The target is macrophage mannose receptor 1-like protein from Percomorphaceae.

Target sequence: MMCPEGWEVFQGRCYSFVNEDMTWPQAQSNCAMMDSMLVSVHSAQEYGFLQQLTSNNGNQNAWLGGFYLQDQWLWIDGSWFYNNSWGSESPDSSNPCLLLNTYVAWSNSPCNVGGFASICVKNSNVRKSIFVFA

Starting minibinder sequence: SEEEEREAREIIEKNPIYEAIVGVIVHRILKEGKLELTKEVVEEEVKRFLRERSKGGKMKLTEVQEKILIELVKEKVEEVLAQ

Modelled complex:
């Protein structure tokens, strides 16, 4: 089993669609409680998959893990954020959180808007996720 | 200075992005270890978080901002453990 029950698999990562309206920080906290992070996006194919996942859950939008801070866009999971043709974010500290749209490129939104579902992601390879406890 | 720290704290506490960042670090501390909660443990986890984002997005905080983040994480961990 590559992903927990109820999670979708795509290219080695596991995704959970959380169909409850939340603010961006609430969505990240919810993902953290499931040992995951708000999703980062690294290809057009991955974005298309997330758009389909969102649409299949009856939604037009979903929070992504991207945010604007200190004049740059970052992913909350620490992965590399680079310019791409499937995102339309702009440098706007008033709208510093990324929102997926099922029809078009993602855009930015205020983080304290409590009206969106979200997508959590984690790695599917448990052997690479070795936790050392003392 | 104390005035600089107070201003930075107010800004950081009201920023929902920092709310999420604090939550990520707090969760990591609580899930990875029931080690003694010391200032050094919190500092290391905050610095670990920042190092991870240096590679992917070049997140760099001033010394004052980092100090405030460490304080907020420590306070939140203590709050959770007191429940």
């Amino acid at each position: 089993m590559m992903c927990p029950e109820g999670w979708e698999v795509f290219q080695g990562r596991c995704y959970s669609f959380v169909n409850e309206d939340m603010t961006w920080p609430q969505a990240q906290s919810n993902c953290a409680m499931m040992d995951s992070m708000l999703v980062s996006v690294h290809s057009a194919q991955e974005y298309g998959f997330l758009q389909q996942l969102t649409s299949n859950n009856g939604n037009q939008n979903a929070w992504l893990g991207g945010f604007y801070l200190q004049d740059q866009w970052l992913w909350i999971d620490g992965s590399w954020f680079y310019n791409n043709s499937w995102g339309s974010e702009s440098p706007d500290s008033s709208n510093p959180c990324l929102l997926l749209n099922t029809y078009v490129a993602w855009s930015n939104s205020p983080c304290n808007v409590g009206g969106f579902a979200s997508i959590c992601v984690k790695n599917s390879n448990v052997r690479k996720s070795i936790f050392v406890f003392a | 200075s104390e005035e600089e720290e107070r201003e930075a704290r107010e800004i950081i506490e009201k920023n929902p992005i920092y709310e999420a960042i604090v939550g990520v670090i707090v969760h990591r501390i609580l899930k990875e270890g029931k080690l003694e909660l010391t200032k050094e443990v919190v500092e290391e986890e905050v610095k670990r978080f920042l190092r991870e984002r240096s590679k992917g997005g070049k997140m760099k905080l001033t010394e004052v901002q980092e100090k405030i983040l460490i304080e907020l994480v420590k306070e939140k961990v203590e709050e959770v453990l007191a429940q």

All structures and effects described here were computed, and none comes from a binding measurement.

## Variant 1: E13I and M59I

Combining E13I and M59I gave a better predicted binder than the starting design. In a binder loop, M59 had rested against target L74, and the branched isoleucine reached both L74 and L69, a plausible fit for these hydrophobic side chains. Position 13, in the first helix, had no lasting target contact either way.

Elsewhere, binder K31 met target D35, and binder S54 formed hydrogen bonds to the target backbone at G78 and W80, while binder R53 lost its bond to the backbone of target I76. Neither edit was tested alone, and both were carried forward in the new parent.

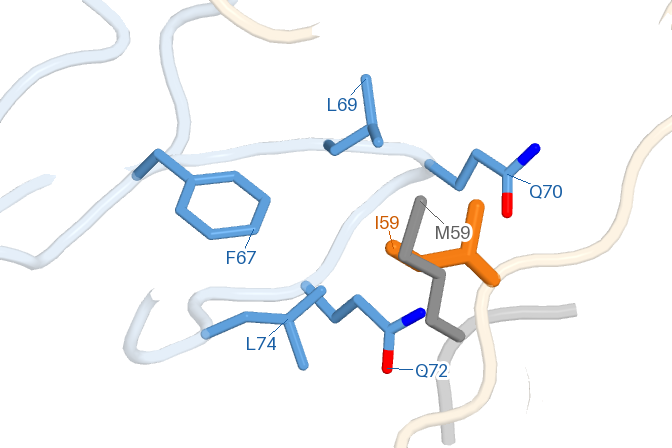
M59I near target L69 and L74, with the old side chain in gray, the new one in orange and target residues in blue. In every panel, a dashed line is a polar contact in that particular model; the description keeps to bonds found in a majority of the models.

## Variant 2: I17Q and F49L

With I17Q and F49L, predicted affinity was lower than the parent's. I17, in the binder's second helix, lay against target F67, P96 and C111. Glutamine kept these neighbours and added a hydrogen bond to the backbone of target Y68, but its polar amide probably suited this nonpolar patch less well. In the third helix, F49L removed a faint contact with target I76. Binder S54 also lost its bonds to target G78 and W80.

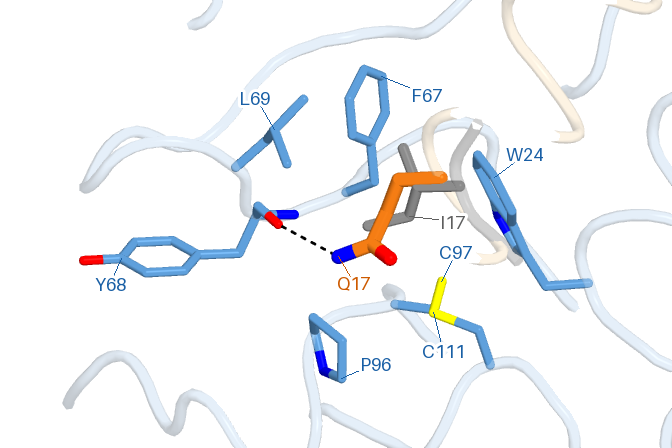
I17Q among target F67, Y68, P96 and C111.

## Variant 3: Y18F and K31R

Y18F with K31R left the modelled interaction essentially unchanged. Both positions are in the second helix. Phenylalanine lay against target L69 as tyrosine had, suggesting that the ring made this contact without needing the hydroxyl. Arginine only grazed target D35, where lysine had formed a salt bridge, so that bridge may have contributed little. Variant 1 remained the parent.

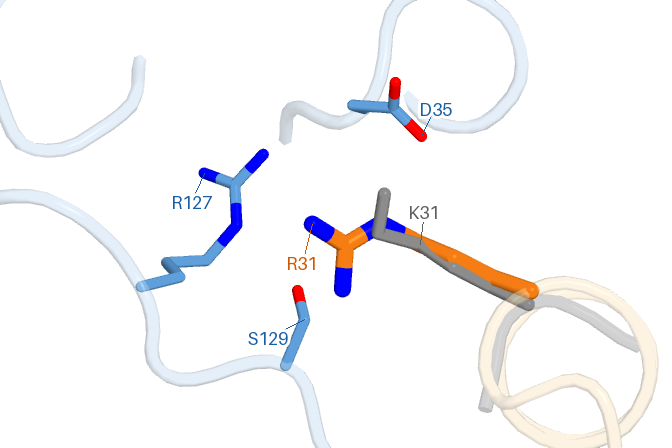
K31R near target D35, R127 and S129.

## Variant 4: P16T and I17L

The pair P16T and I17L was expected to reduce affinity sharply. Early in the second helix, the ring of P16 had nestled against target P25, C111 and N112, and threonine retained only N112. Binder E19 also lost touch with target P25. Leucine kept the neighbours of I17 and added target W24 and L69, yet this wider reach did not rescue the variant. Losing proline's compact, rigid shape was a plausible cause, although leucine may also have fitted poorly.

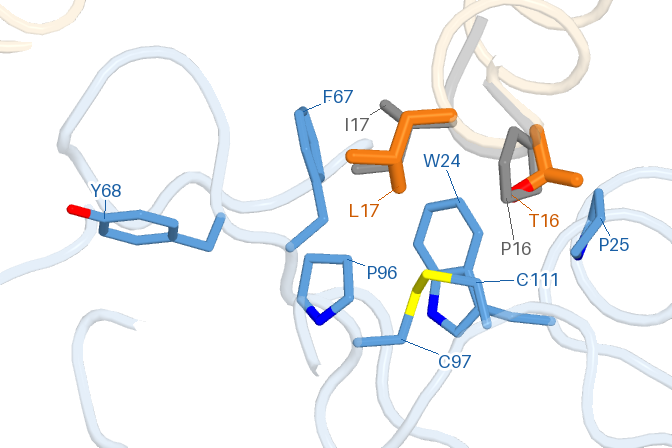
P16T and I17L beside target W24, P25, F67, P96 and C111.

## Variant 5: Y18V and K31A

Y18V and K31A made a poorer predicted binder. Valine no longer reached target L69, alanine could not pair with target D35, and binder S54 lost its bonds to target G78 and W80. Since the salt bridge had disappeared without evident cost in variant 3, the missing aromatic ring was the likelier explanation.

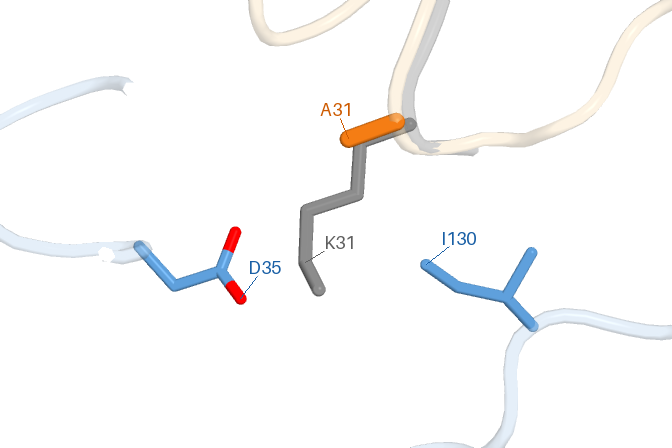
K31A near target D35 and I130.

## Variant 6: I17E and L61F

The modelled interaction became much weaker with I17E and L61F. Glutamate occupied the same patch of target F67, P96 and C111, where shielding a charge from water would probably be costly. In the loop, L61F removed a light contact with target Q70. Binder R53 regained its bond to the backbone of target I76, but hydrogen bonds from binder H27 to target D35 and from binder S54 to target G78 and W80 disappeared.

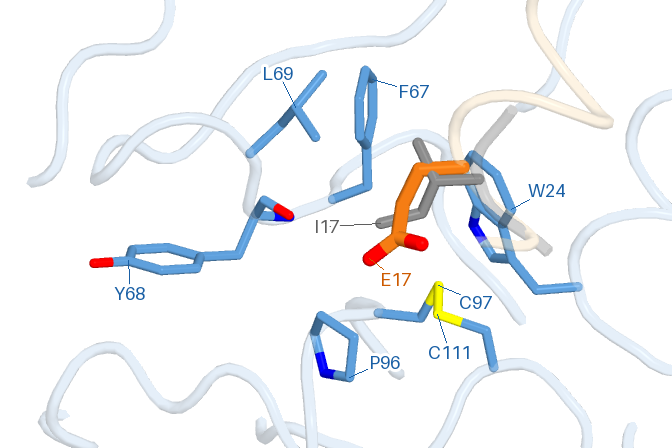
I17E among target F67, P96 and C111.

## Variant 7: K31Y and K60P

Together, K31Y and K60P were expected to enhance affinity. In the binder loop, K60 had made a backbone hydrogen bond to target Q70, and proline instead rested against that residue. Binder L61 also settled against target Q70, and Q65, in the binder's fourth helix, hydrogen-bonded to it. Proline restricts the backbone and may have held the loop in a helpful shape, though its effect was not isolated.

Tyrosine 31 made no lasting target contact, again suggesting that the salt bridge to target D35 was dispensable. Also lost were the links from binder H27 to target D35, binder S54 to target W80 and binder I59 to target L69. This variant became the parent, carrying both edits forward.

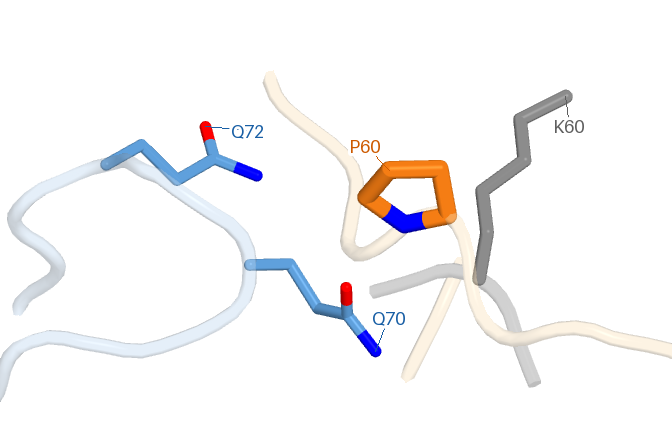
K60P beside target Q70 and Q72.

## Variant 8: Y18F and V73I

Predicted affinity fell with Y18F and V73I. Phenylalanine again preserved the contact with target L69, and position 73, in the fourth helix, stayed clear of the target. The hydrogen bond from binder Q65 to target Q70 was lost. Y18F had been tolerated in variant 3, so an indirect effect of V73I was possible, but the parent had also changed since then.

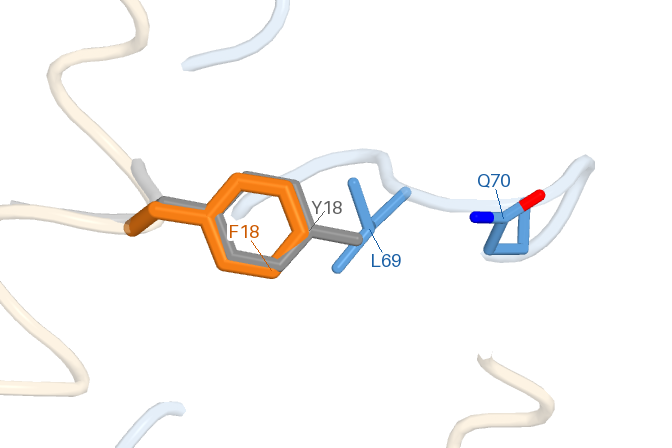
Y18F near target L69 and Q70.

## Variant 9: N15R and Q65D

N15R with Q65D produced a far poorer predicted binder. N15, just before the second helix, had brushed target L69, whereas arginine held no contact. Aspartate 65 still hydrogen-bonded to target Q70. The binder shifted, however, separating its Y18 from target L69 and its V24 from target Q28 and M37. The shorter side chain at 65 or the bulkier one at 15 may have forced this move.

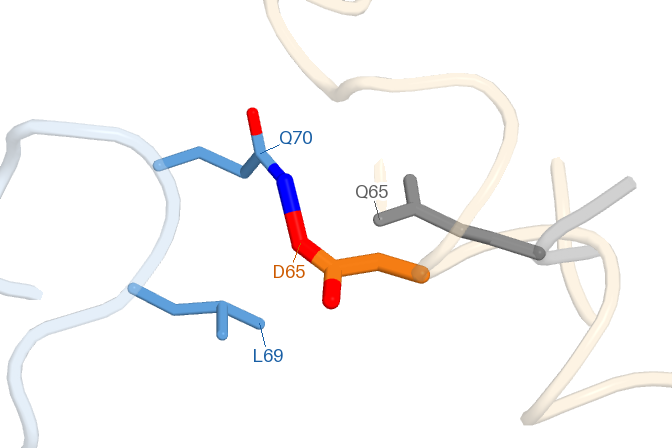
Q65D near target L69 and Q70.

## Variant 10: I12E and I21V

After I12E and I21V, predicted affinity was much lower. The binder could not be placed reliably on the target, so new contacts could not be read. In the parent, I21 of the second helix had lightly touched target F67, L69 and I76, while I12 of the first helix made no lasting target contact. Replacing the hydrophobic I12 with a charge may have disturbed the binder's own fold.

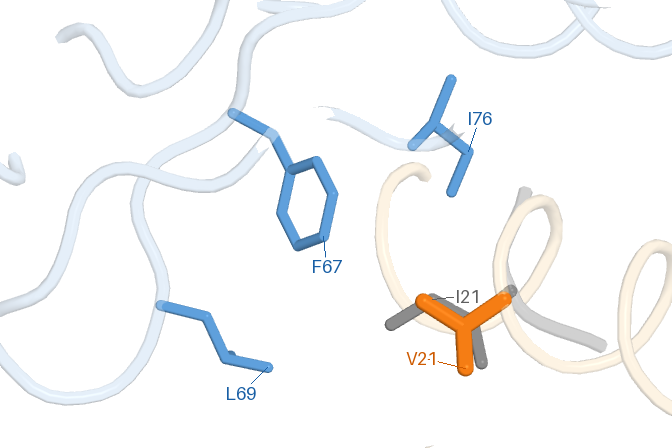
I21V near target F67, L69 and I76.

## Variant 11: R9K and E52S

The edits R9K and E52S weakened the modelled interaction. Neither position 9 in the first helix nor position 52 in the loop had a lasting target contact, before or after. Binder S54 lost its contact with target S79, but the contacts otherwise left the result unexplained.

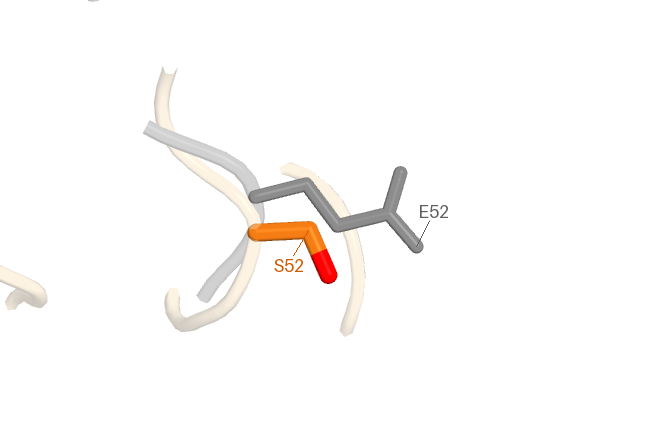
E52S, with no target residue close enough to be drawn.

## Variant 12: I21V and E52S

Pairing I21V with E52S was expected to reduce affinity. The smaller valine brushed only target I76, giving up F67 and L69, while serine 52 grazed target G78. Binder S54 gained a hydrogen bond to target Q72 but left G78 and S79, and binder R53 lost its bond to the backbone of target W75. Both E52S variants thus altered the loop's contacts. The milder decline here also suggested that I12E had contributed to the large drop in variant 10.

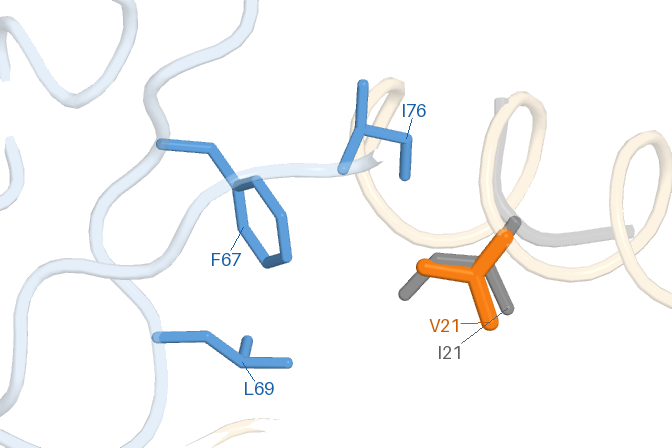
I21V beside target F67, L69 and I76.

## Variant 13: A20I and R48I

Predicted affinity dropped steeply with A20I and R48I. The small A20, in the second helix, had fitted against target W24, P25 and Q28. Isoleucine instead touched target W24, F67 and I76, with the binder docked differently, probably because the original site had too little room. Position 48, in the third helix, stayed off the target, though an indirect effect remained possible.

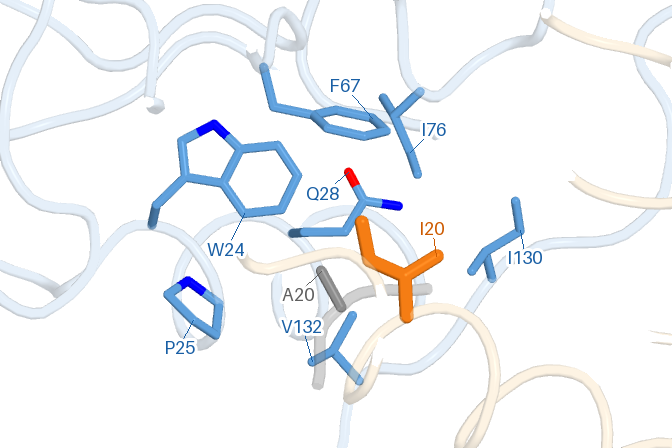
A20I among target W24, P25, Q28, F67 and I76.

## Variant 14: Y18F and A20V

The variant with Y18F and A20V was a poorer predicted binder. Phenylalanine still met target L69, and valine kept alanine's neighbours while adding target I76. However, binder E19 left target P25, binder H27 lost its bond to the backbone of target A32, and binder S54 left target S79. Even modest bulk at position 20 may have nudged the helix away, although Y18F could have contributed.

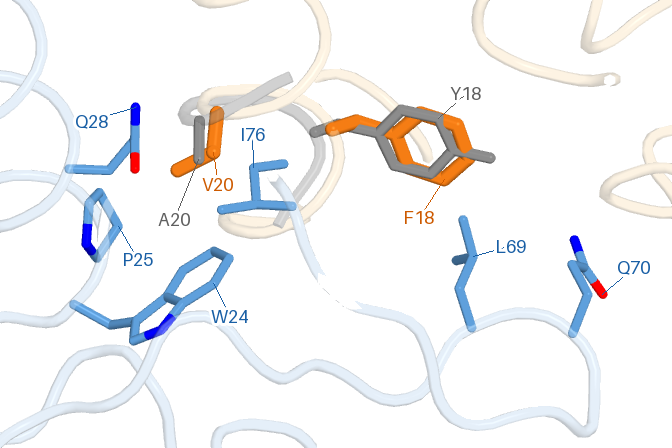
Y18F and A20V near target W24, P25, Q28, L69 and I76.

## Variant 15: I21S and H27L

With I21S and H27L, the modelled interaction was far weaker. No reliable placement of the binder emerged. In the parent's second helix, H27 had leaned on target A32 and hydrogen-bonded to its backbone, a bond that a leucine side chain cannot make. Serine 21 put a small polar group where isoleucine had bordered hydrophobic target residues. Either change could have been responsible.

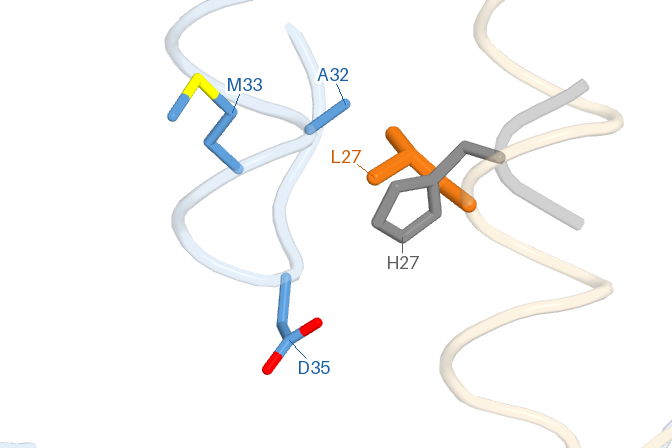
H27L, laid onto the parent's pose, near target A32, M33 and D35.

## Variant 16: P16G and R48I

P16G and R48I were expected to reduce affinity greatly. Glycine only skimmed target P25 and N112 and lost C111, while position 48 again stayed off the target. The binder shifted, bringing its E32 near the like-charged target D35. Binder R53 and I59 picked up target G78 and L69 respectively, but the loop's links from R53 and S54 to target W75, G78 and S79 broke. As in variant 4, removing proline plausibly cost both surface contact and rigidity, though R48I also accompanied the steep drop in variant 13.

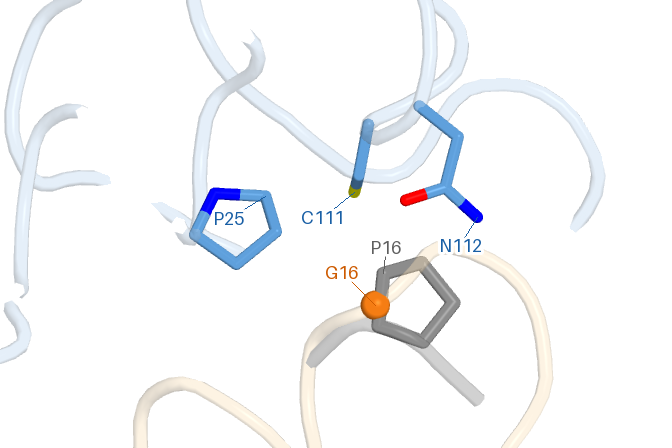
P16G beside target P25, C111 and N112.

## What the target wants from a binder

Variant 7 was the best predicted binder overall, with a confidently modelled interface and the edits E13I, K31Y, M59I and K60P.

Final sequence: SEEEEREAREIIIKNPIYEAIVGVIVHRILYEGKLELTKEVVEEEVKRFLRERSKGGKIPLTEVQEKILIELVKEKVEEVLAQ

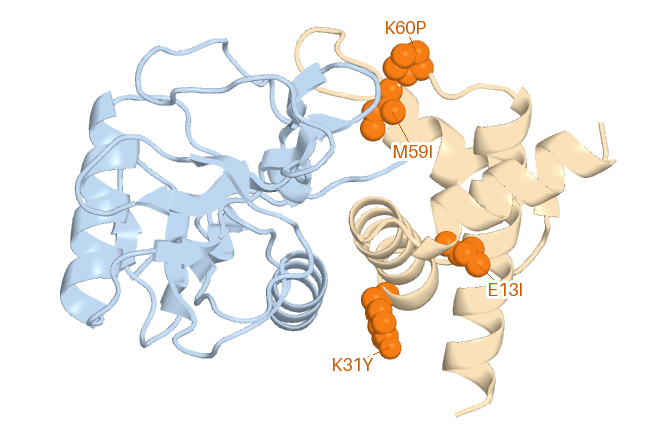
The final complex, with the target in pale blue, the binder in pale orange and side chains that differ from the start as orange spheres.

Because edits came in pairs, preferences at single positions are inferences. In the binder's second helix, the predictions favor proline at 16 against target P25, C111 and N112, isoleucine at 17 against target F67, P96 and C111, and an aromatic ring at 18, preferably tyrosine, against target L69. They favor a small alanine at 20 beside target W24, P25 and Q28, isoleucine at 21, and histidine at 27 to bond with the backbone of target A32. Binder V24, never edited, covered target Q28, M37 and I76.

In the binder loop, the predictions favor isoleucine at 59 against target L74, with P60, L61 and the nearby Q65 gathered around target Q70. The best design also kept hydrogen bonds from binder R53, S54 and K58 to target W75, G78 and Q72, respectively.

The predictions argue against replacing binder P16, putting polar or charged groups at 17, enlarging 20, shrinking 21 or adding a charge at 12. A salt bridge to target D35 appeared unnecessary, and extra contacts did not raise predicted affinity when the second helix lost its close fit.